Mutating a minibinder against YjaB

The target is the putative N-acetyltransferase YjaB: MGQHSVIHTPRQRDYVELTRVWEASVRATHDFLPDSYIELLKNLVLTRYLDAVMLVCTKDSRQRITGFAGVAVGKIEMLFIDPAHRGQGLGKQLLRYAMEQFNADQLDVNEQNTQALAFYLKQGFEVVGRSEVDGMDQPYPLLHMRLRQNQQRSQHA

The starting binder is: MEEVLRVLRRMWREFMRRVEQEGFSGEEKARELNRLLREIEDYARNNGLTEEDFREFLLEFLRFLQ

The predicted pose of the binder on its target:
């Protein structure tokens, strides 16, 4: 069951596919968001956000993208898994890659996305702050999370 | 500078307010978003923001995408 997945670096021609994975994931995990807001964010992801981060992805045997992460300067800005491929450890694999290869130790998660919050708590992140609104001033609070330092020290000791 | 970033945030907030008030379809929102992004880019370039400064501005909004 624990098959390794090769980590790939997407190119700009992959952005439409990445955005479809993003949309499928968000619609499955962010049911508190209006459809019109998801549509606005989808266009922003496609035209702007994917260019602003370092990208890595996983692919299935048919070379279709199954999940991806976006990282900028120590922070995991994006981590999305195609719902059809959940339960295969892809989120953990992409997160560990980002932590090890890009030194990512911070992220924000919608407070209402309780499944993602539980995932990050399990991976050793802890809540260190909260914002009442998201980055676009919409009423979707964010939890600010950081990797616990004690786990980092015990691994070096 | 900070003044330029403050203008960019104001342009974004006005856009969001307008979108809520006018009930745009998904296609209309995409066209208006693209128009706004071009305006933001032009303003940033004309006021000396680097590509990295603009990237940092956009990443402020990525705080939502998880």

All structures and binding effects here are computed predictions, not laboratory measurements.

The first variant is L37Y+L62I+Q66N. Binder Leu37 rests on target Leu44 and Arg48, Leu62 on target Tyr49 and Glu77, and Gln66 hydrogen-bonds to target His30, Ile76, Asn110, Asn113 and Tyr120. With these mutations, predicted binding suffers, so the start remains the working design. No reliable pose emerges. The shorter asparagine may not reach glutamine's partners, but any of the three could be responsible.

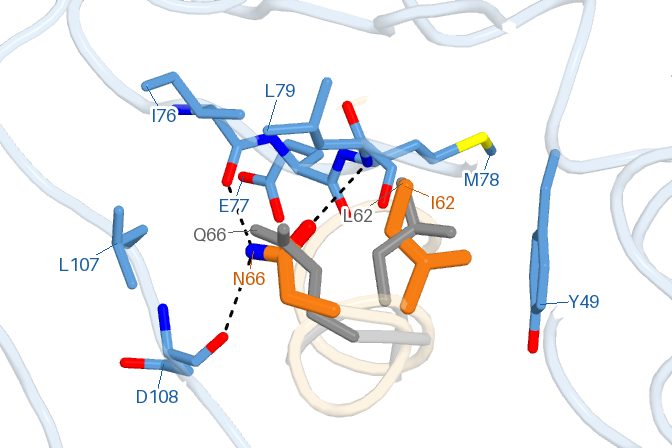
Q66N and L62I, with old side chains gray, new ones orange, and target residues including Tyr49, Glu77 and Met78 blue. Each close-up shows one of several predicted models, with close polar atoms joined by dashes; the description keeps to bonds found in a majority of the models.

In K29A+L58K, the original Lys29 hydrogen-bonds to target Ser36 and Leu58 lies against target Arg48. If you make this pair, expected binding goes down. The binder's placement becomes uncertain, plausibly because alanine gives up hydrogen bonds while lysine brings a positive charge toward the target arginine.

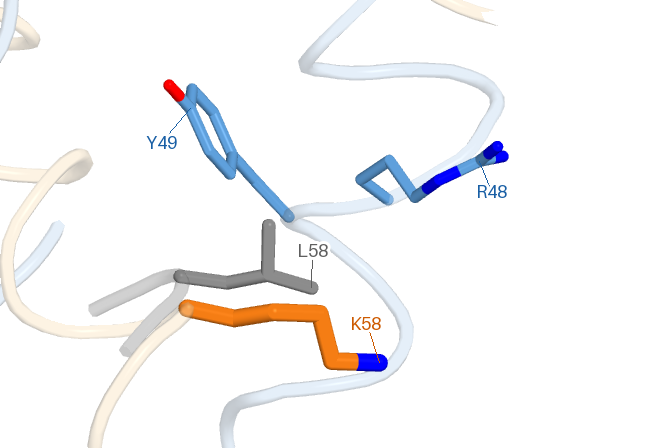
L58K beside target Arg48 and Tyr49.

Next is N46R+L62M+L65A. Binder Asn46 has no lasting contact, Leu62 meets target Tyr49 and Glu77, and Leu65, in the tail after helix 3, meets target Trp22 and Tyr49. This one looks binding-neutral in the prediction and is not kept. Arg46 finds no partner, Met62 retains target Tyr49, and Ala65 grazes target His30, Phe80 and Asn110. The tail leucine's bulk may be dispensable.

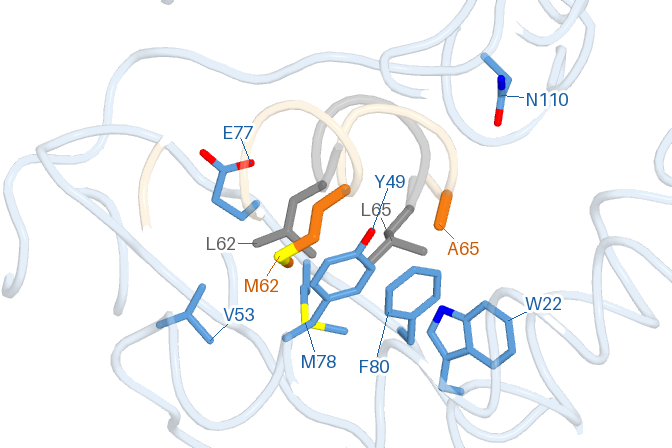
L65A and L62M near target Trp22, Tyr49 and Phe80.

N34E+L62M repeats the Leu62 mutation and replaces helix 2's Asn34, which only brushes target Thr47. Here predicted binding improves, and this becomes the working design. Glu34 forms a salt bridge with target Arg48, already a partner of binder Glu41, and Met62 sits on target Tyr49, though binder Gln66 loses a backbone hydrogen bond to target Asn110. The added charge pairing is the likeliest explanation, but it is not tested alone.

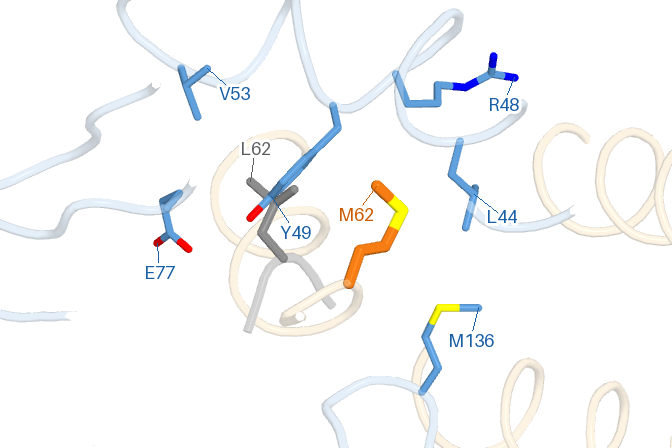
L62M among target Arg48, Tyr49 and Glu77.

R13Y+E41Y+F61R replaces Arg13, salt-bridged to target Asp137, Glu41, salt-bridged to target Arg48, and Phe61, which now skims target Gly135 and Met136. Make these three and modelled binding goes down. There is no dependable pose to inspect, but trading two charge pairs for neutral tyrosines could account for it.

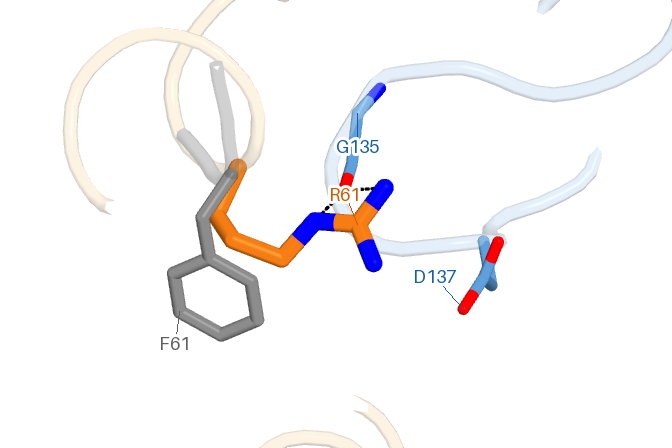
F61R near target Gly135 and Asp137.

F61I+L65A changes the lightly engaged Phe61 along with Leu65, now against target Asn110. It seems neutral for computed binding, and the working design stays. Ile61 is as peripheral as the phenylalanine. The Ala65 backbone hydrogen-bonds to target His30 and Asn110, and binder Arg63 gains a salt bridge to target Glu77, yet these contacts bring no evident benefit.

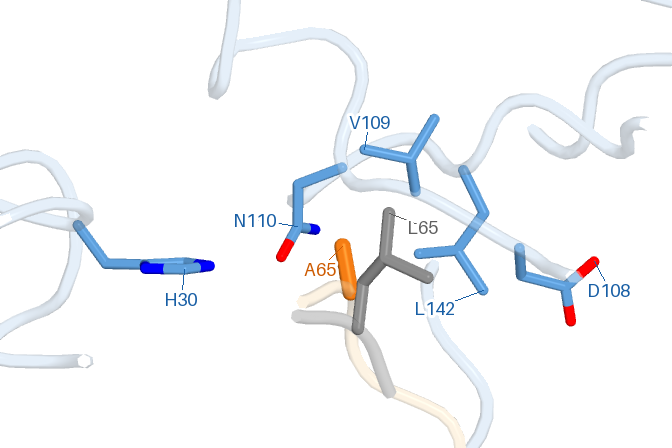
L65A with target His30, Val109 and Asn110.

E20R+E34L removes two binder acids: Glu20, which hardly reaches target Gln138, and Glu34, paired with target Arg48. Predicted binding suffers. The complex is too uncertain to read, though leucine cannot keep the salt bridge, which may be the cost.

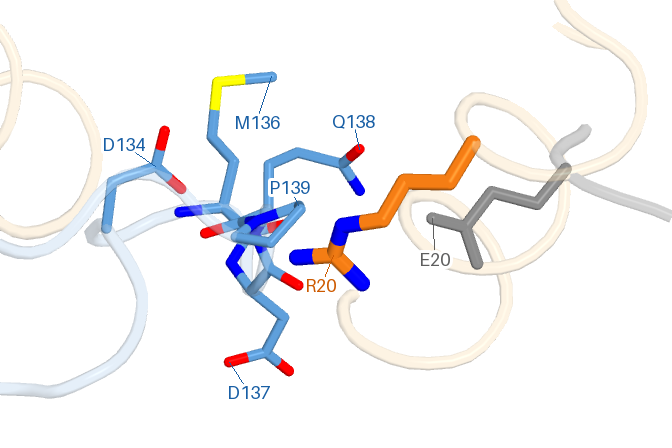
E20R, laid onto the earlier design's pose, near target Asp137 and Gln138.

L58M+L59Y alters neighbours on helix 3, where Leu58 grazes target Arg48 and Tyr49 and Leu59 rests on target Ala52 and Glu77. If you make both, expected binding drops sharply. No convincing pose remains. A rigid aromatic ring might fit poorly at 59, but the methionine cannot be cleared of blame.

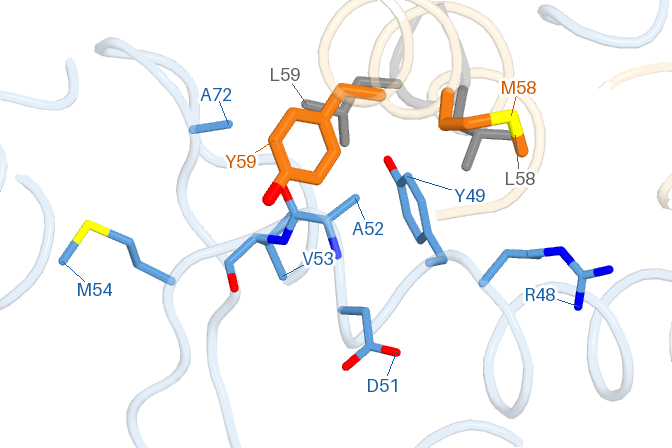
L59Y and L58M, laid onto the earlier design's pose, by target Arg48, Tyr49 and Ala52.

F64G+L65A trims the tail, where Phe64 contacts target Leu41, Val45 and Tyr49, and Leu65 contacts target Asn110. The pair seems to help predicted binding and joins the working design. Gly64 makes only glancing contacts, while Ala65 settles on target Val26. Binder Arg63 gains target Lys75 and a salt bridge to Glu77, and binder Gln66 gains target Asp108. A smaller, more flexible tail perhaps seats its polar groups well enough to outweigh the lost hydrophobic contact.

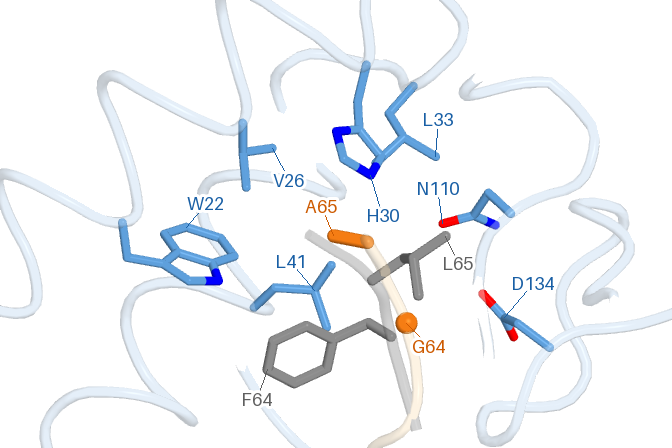
L65A and F64G, with the old binder laid onto the new pose, near target Val26, Leu41 and Asn110.

In L37D+M62W, the outgoing Leu37 lies on target Leu44 and Arg48, while Met62 now just brushes target Tyr49. For this pair, modelled binding suffers. Asp37 salt-bridges to target Arg48 and Trp62 contacts target Tyr49 and Met78, but binder Glu34 loses its bridge and binder Trp12 leaves target Met136. The new acid may merely displace an existing partner while sacrificing hydrophobic packing.

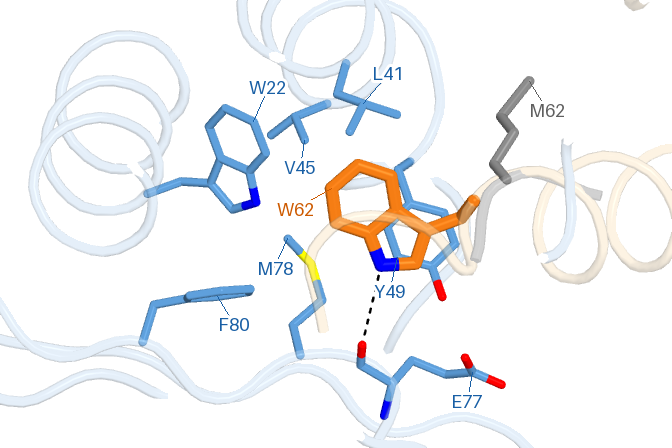
M62W among target Trp22, Tyr49 and Met78.

E60S+F61I changes Glu60, which skims target Gly135, and Phe61, which skims target Gly135 and Met136. Make these and predicted binding stays put, so neither is kept. Both replacements make the same faint contacts, suggesting that the old side chains contribute little.

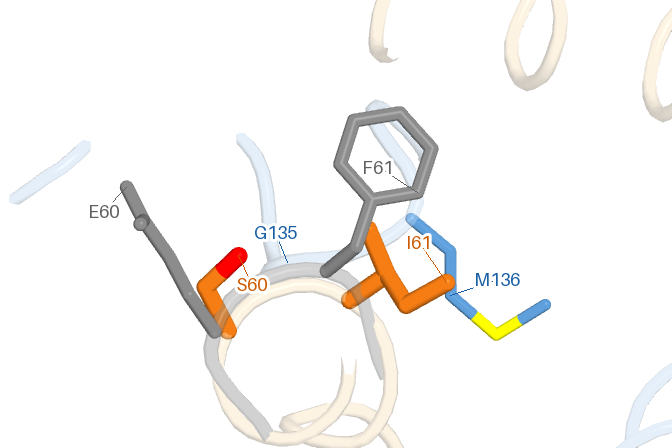
F61I and E60S beside target Gly135 and Met136.

Next comes M16Q+R63N. Helix 1's Met16 nestles against target Leu40, Met136 and Gln138. Binder Arg63, although close to the like-charged target Lys75, salt-bridges to target Glu77 and shares a backbone hydrogen bond with target Gly135. This variant seems to hurt computed binding badly. Its pose is unreliable, but losing a hydrophobic contact and a charge pair together is a plausible cause.

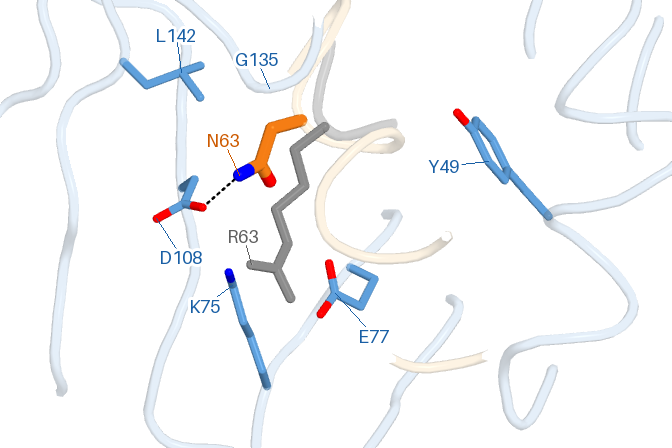
R63N near target Lys75, Glu77 and Gly135.

L37D+G64V again takes Leu37 off target Leu44 and Arg48, and replaces Gly64, which lightly touches target Tyr37, Leu41, Asn110 and Asp134. Predicted binding suffers greatly, and the binder cannot be placed with confidence. Beyond the lost leucine, branched valine may prevent a tail conformation that glycine allows.

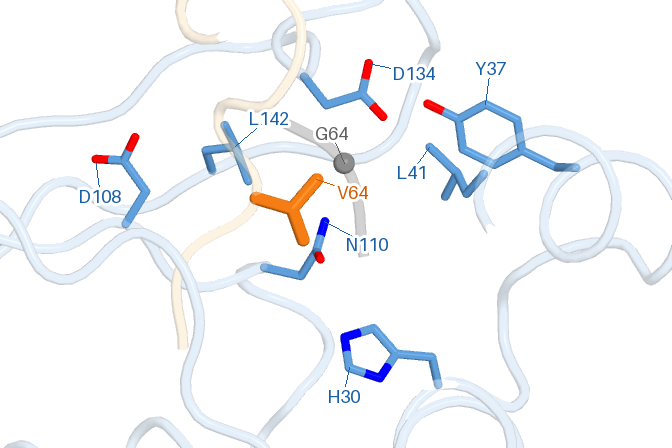
G64V, laid onto the earlier design's pose, near target Tyr37, Leu41 and Asp134.

M16Y+R63N revisits Met16, on target Leu40, Met136 and Gln138, and Arg63, paired with target Glu77. If you make this version, expected binding goes down. Tyr16 keeps the methionine's partners and adds target Tyr37, but Asn63 has only faint contacts. Binder Ala65 also loses target Val26, and Gln66 loses target Val109 and a hydrogen bond to target Asn110. This suggests that the arginine helps hold the tail in place.

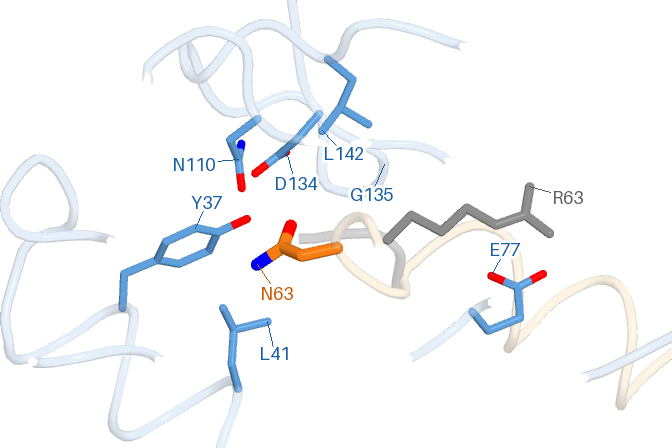
R63N with target Glu77, Asn110 and Asp134.

F15Y+E34L replaces Phe15, against target Leu40, and Glu34, bridged to target Arg48. The pair seems to hurt predicted binding. Tyr15 keeps the same contact, whereas Leu34 finds no stable partner. Both variants carrying E34L fare worse, which points to the salt bridge without isolating it.

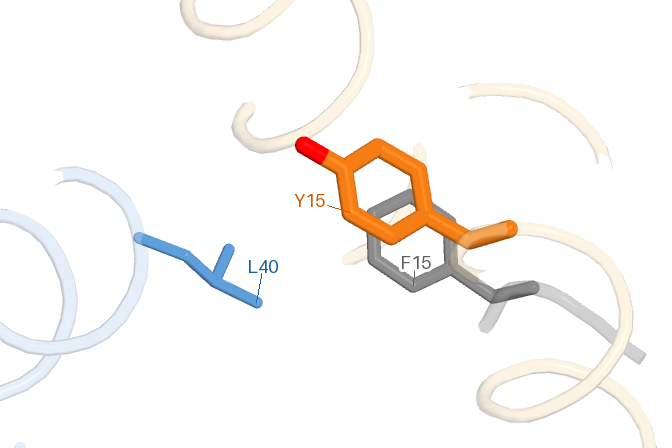
F15Y beside target Leu40.

In K29M+L59R+F61R, the outgoing Lys29 now rests on target Leu40, Leu59 on target Ala52 and Glu77, and Phe61 grazes target Gly135 and Met136. Modelled binding improves greatly, and all three enter the working design. Met29 retains the lysine's contact. Arg59 hydrogen-bonds to the target Ala52 backbone and lies along target Val53, Ala72 and Glu77, while Arg61 hydrogen-bonds to the target Gly135 backbone. Tail contacts also shift, with Ala65 trading target Val26 for a hydrogen bond to target Asn110. Arginine's long reach to backbone carbonyls probably helps, though the credit cannot be divided.

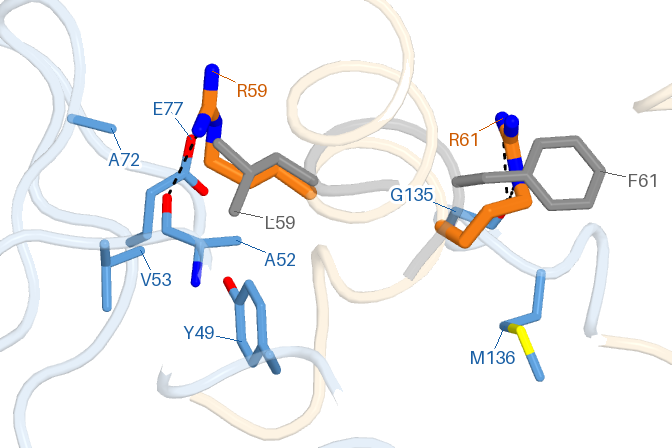
L59R and F61R with target Ala52, Val53, Glu77 and Gly135.

F15L+E60Q changes Phe15, by now only brushing target Leu40, and Glu60, which brushes target Gly135. Make these and predicted binding goes up, so both are carried forward. Leu15 has no persistent contact and Gln60 stays marginal, while binder Met29 loses target Leu40 and Gln66 loses a hydrogen bond to target Leu79. The contacts do not explain this gain.

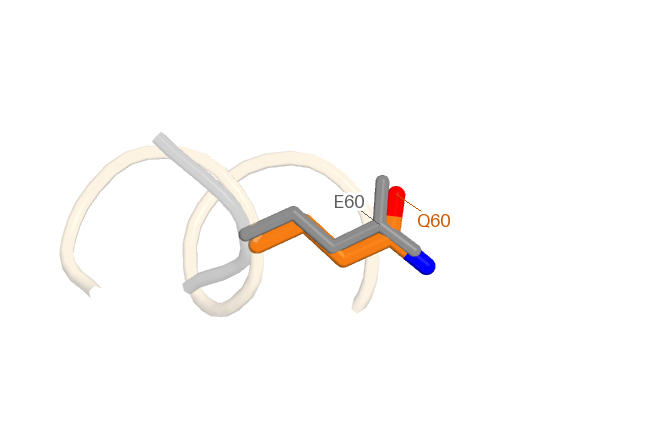
E60Q, with no target residue close enough to draw.

E52S+R61H replaces Glu52, which hardly reaches target Val73, and Arg61, hydrogen-bonded to target Gly135. This seems to hurt computed binding severely. Ser52 has no lasting partner, and His61 only skims target Tyr49, Gly135 and Met136. Binder Arg55 loses target Ala52, Arg63 its bridge to target Glu77, and Ala65 its hydrogen bond to target Asn110. Histidine may be too short to replace arginine, although the serine could contribute.

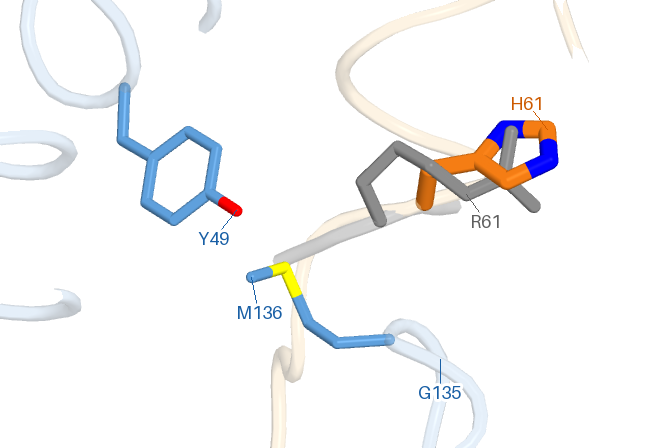
R61H near target Tyr49, Gly135 and Met136.

The best design overall carries F15L+K29M+N34E+L59R+E60Q+F61R+L62M+F64G+L65A. It has a confidently modelled interface and is predicted to bind far better than the start.

Its sequence is: MEEVLRVLRRMWRELMRRVEQEGFSGEEMARELERLLREIEDYARNNGLTEEDFREFLRQRMRGAQ

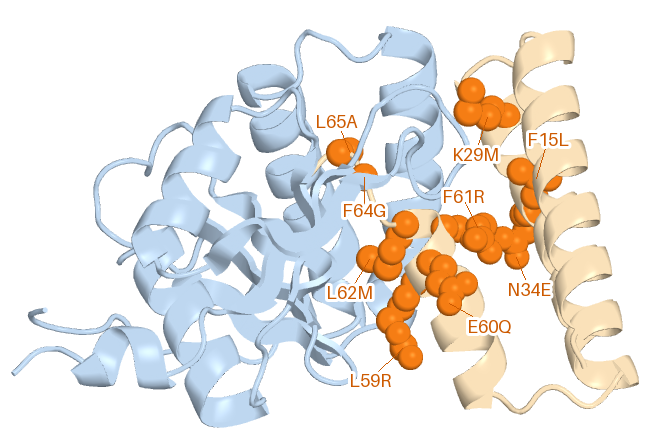
The whole final complex, with the target pale blue, the binder pale orange, and side chains that differ from the start as orange spheres.

The predictions favor a binder that covers target Leu40, Leu44 and Met136 with hydrophobic side chains, here Trp12, Met16, Leu33 and Leu37, and offers target Arg48 acids at binder positions 34 and 41. They favor arginines at 59 and 61 to reach the target backbone at Ala52 and Gly135, and another at 63 to pair with target Glu77, with binder Met62 against target Tyr49. The preferred tail is small at 64 and 65 and ends in Gln66, hydrogen-bonded to target His30, Asn110, Asn113 and Tyr120.

Since mutations always come in groups, the warnings are inferences too: avoid removing those salt bridges, making binder position 37 acidic, putting lysine at 58 or tyrosine at 59, shortening Arg61, or placing valine at 64.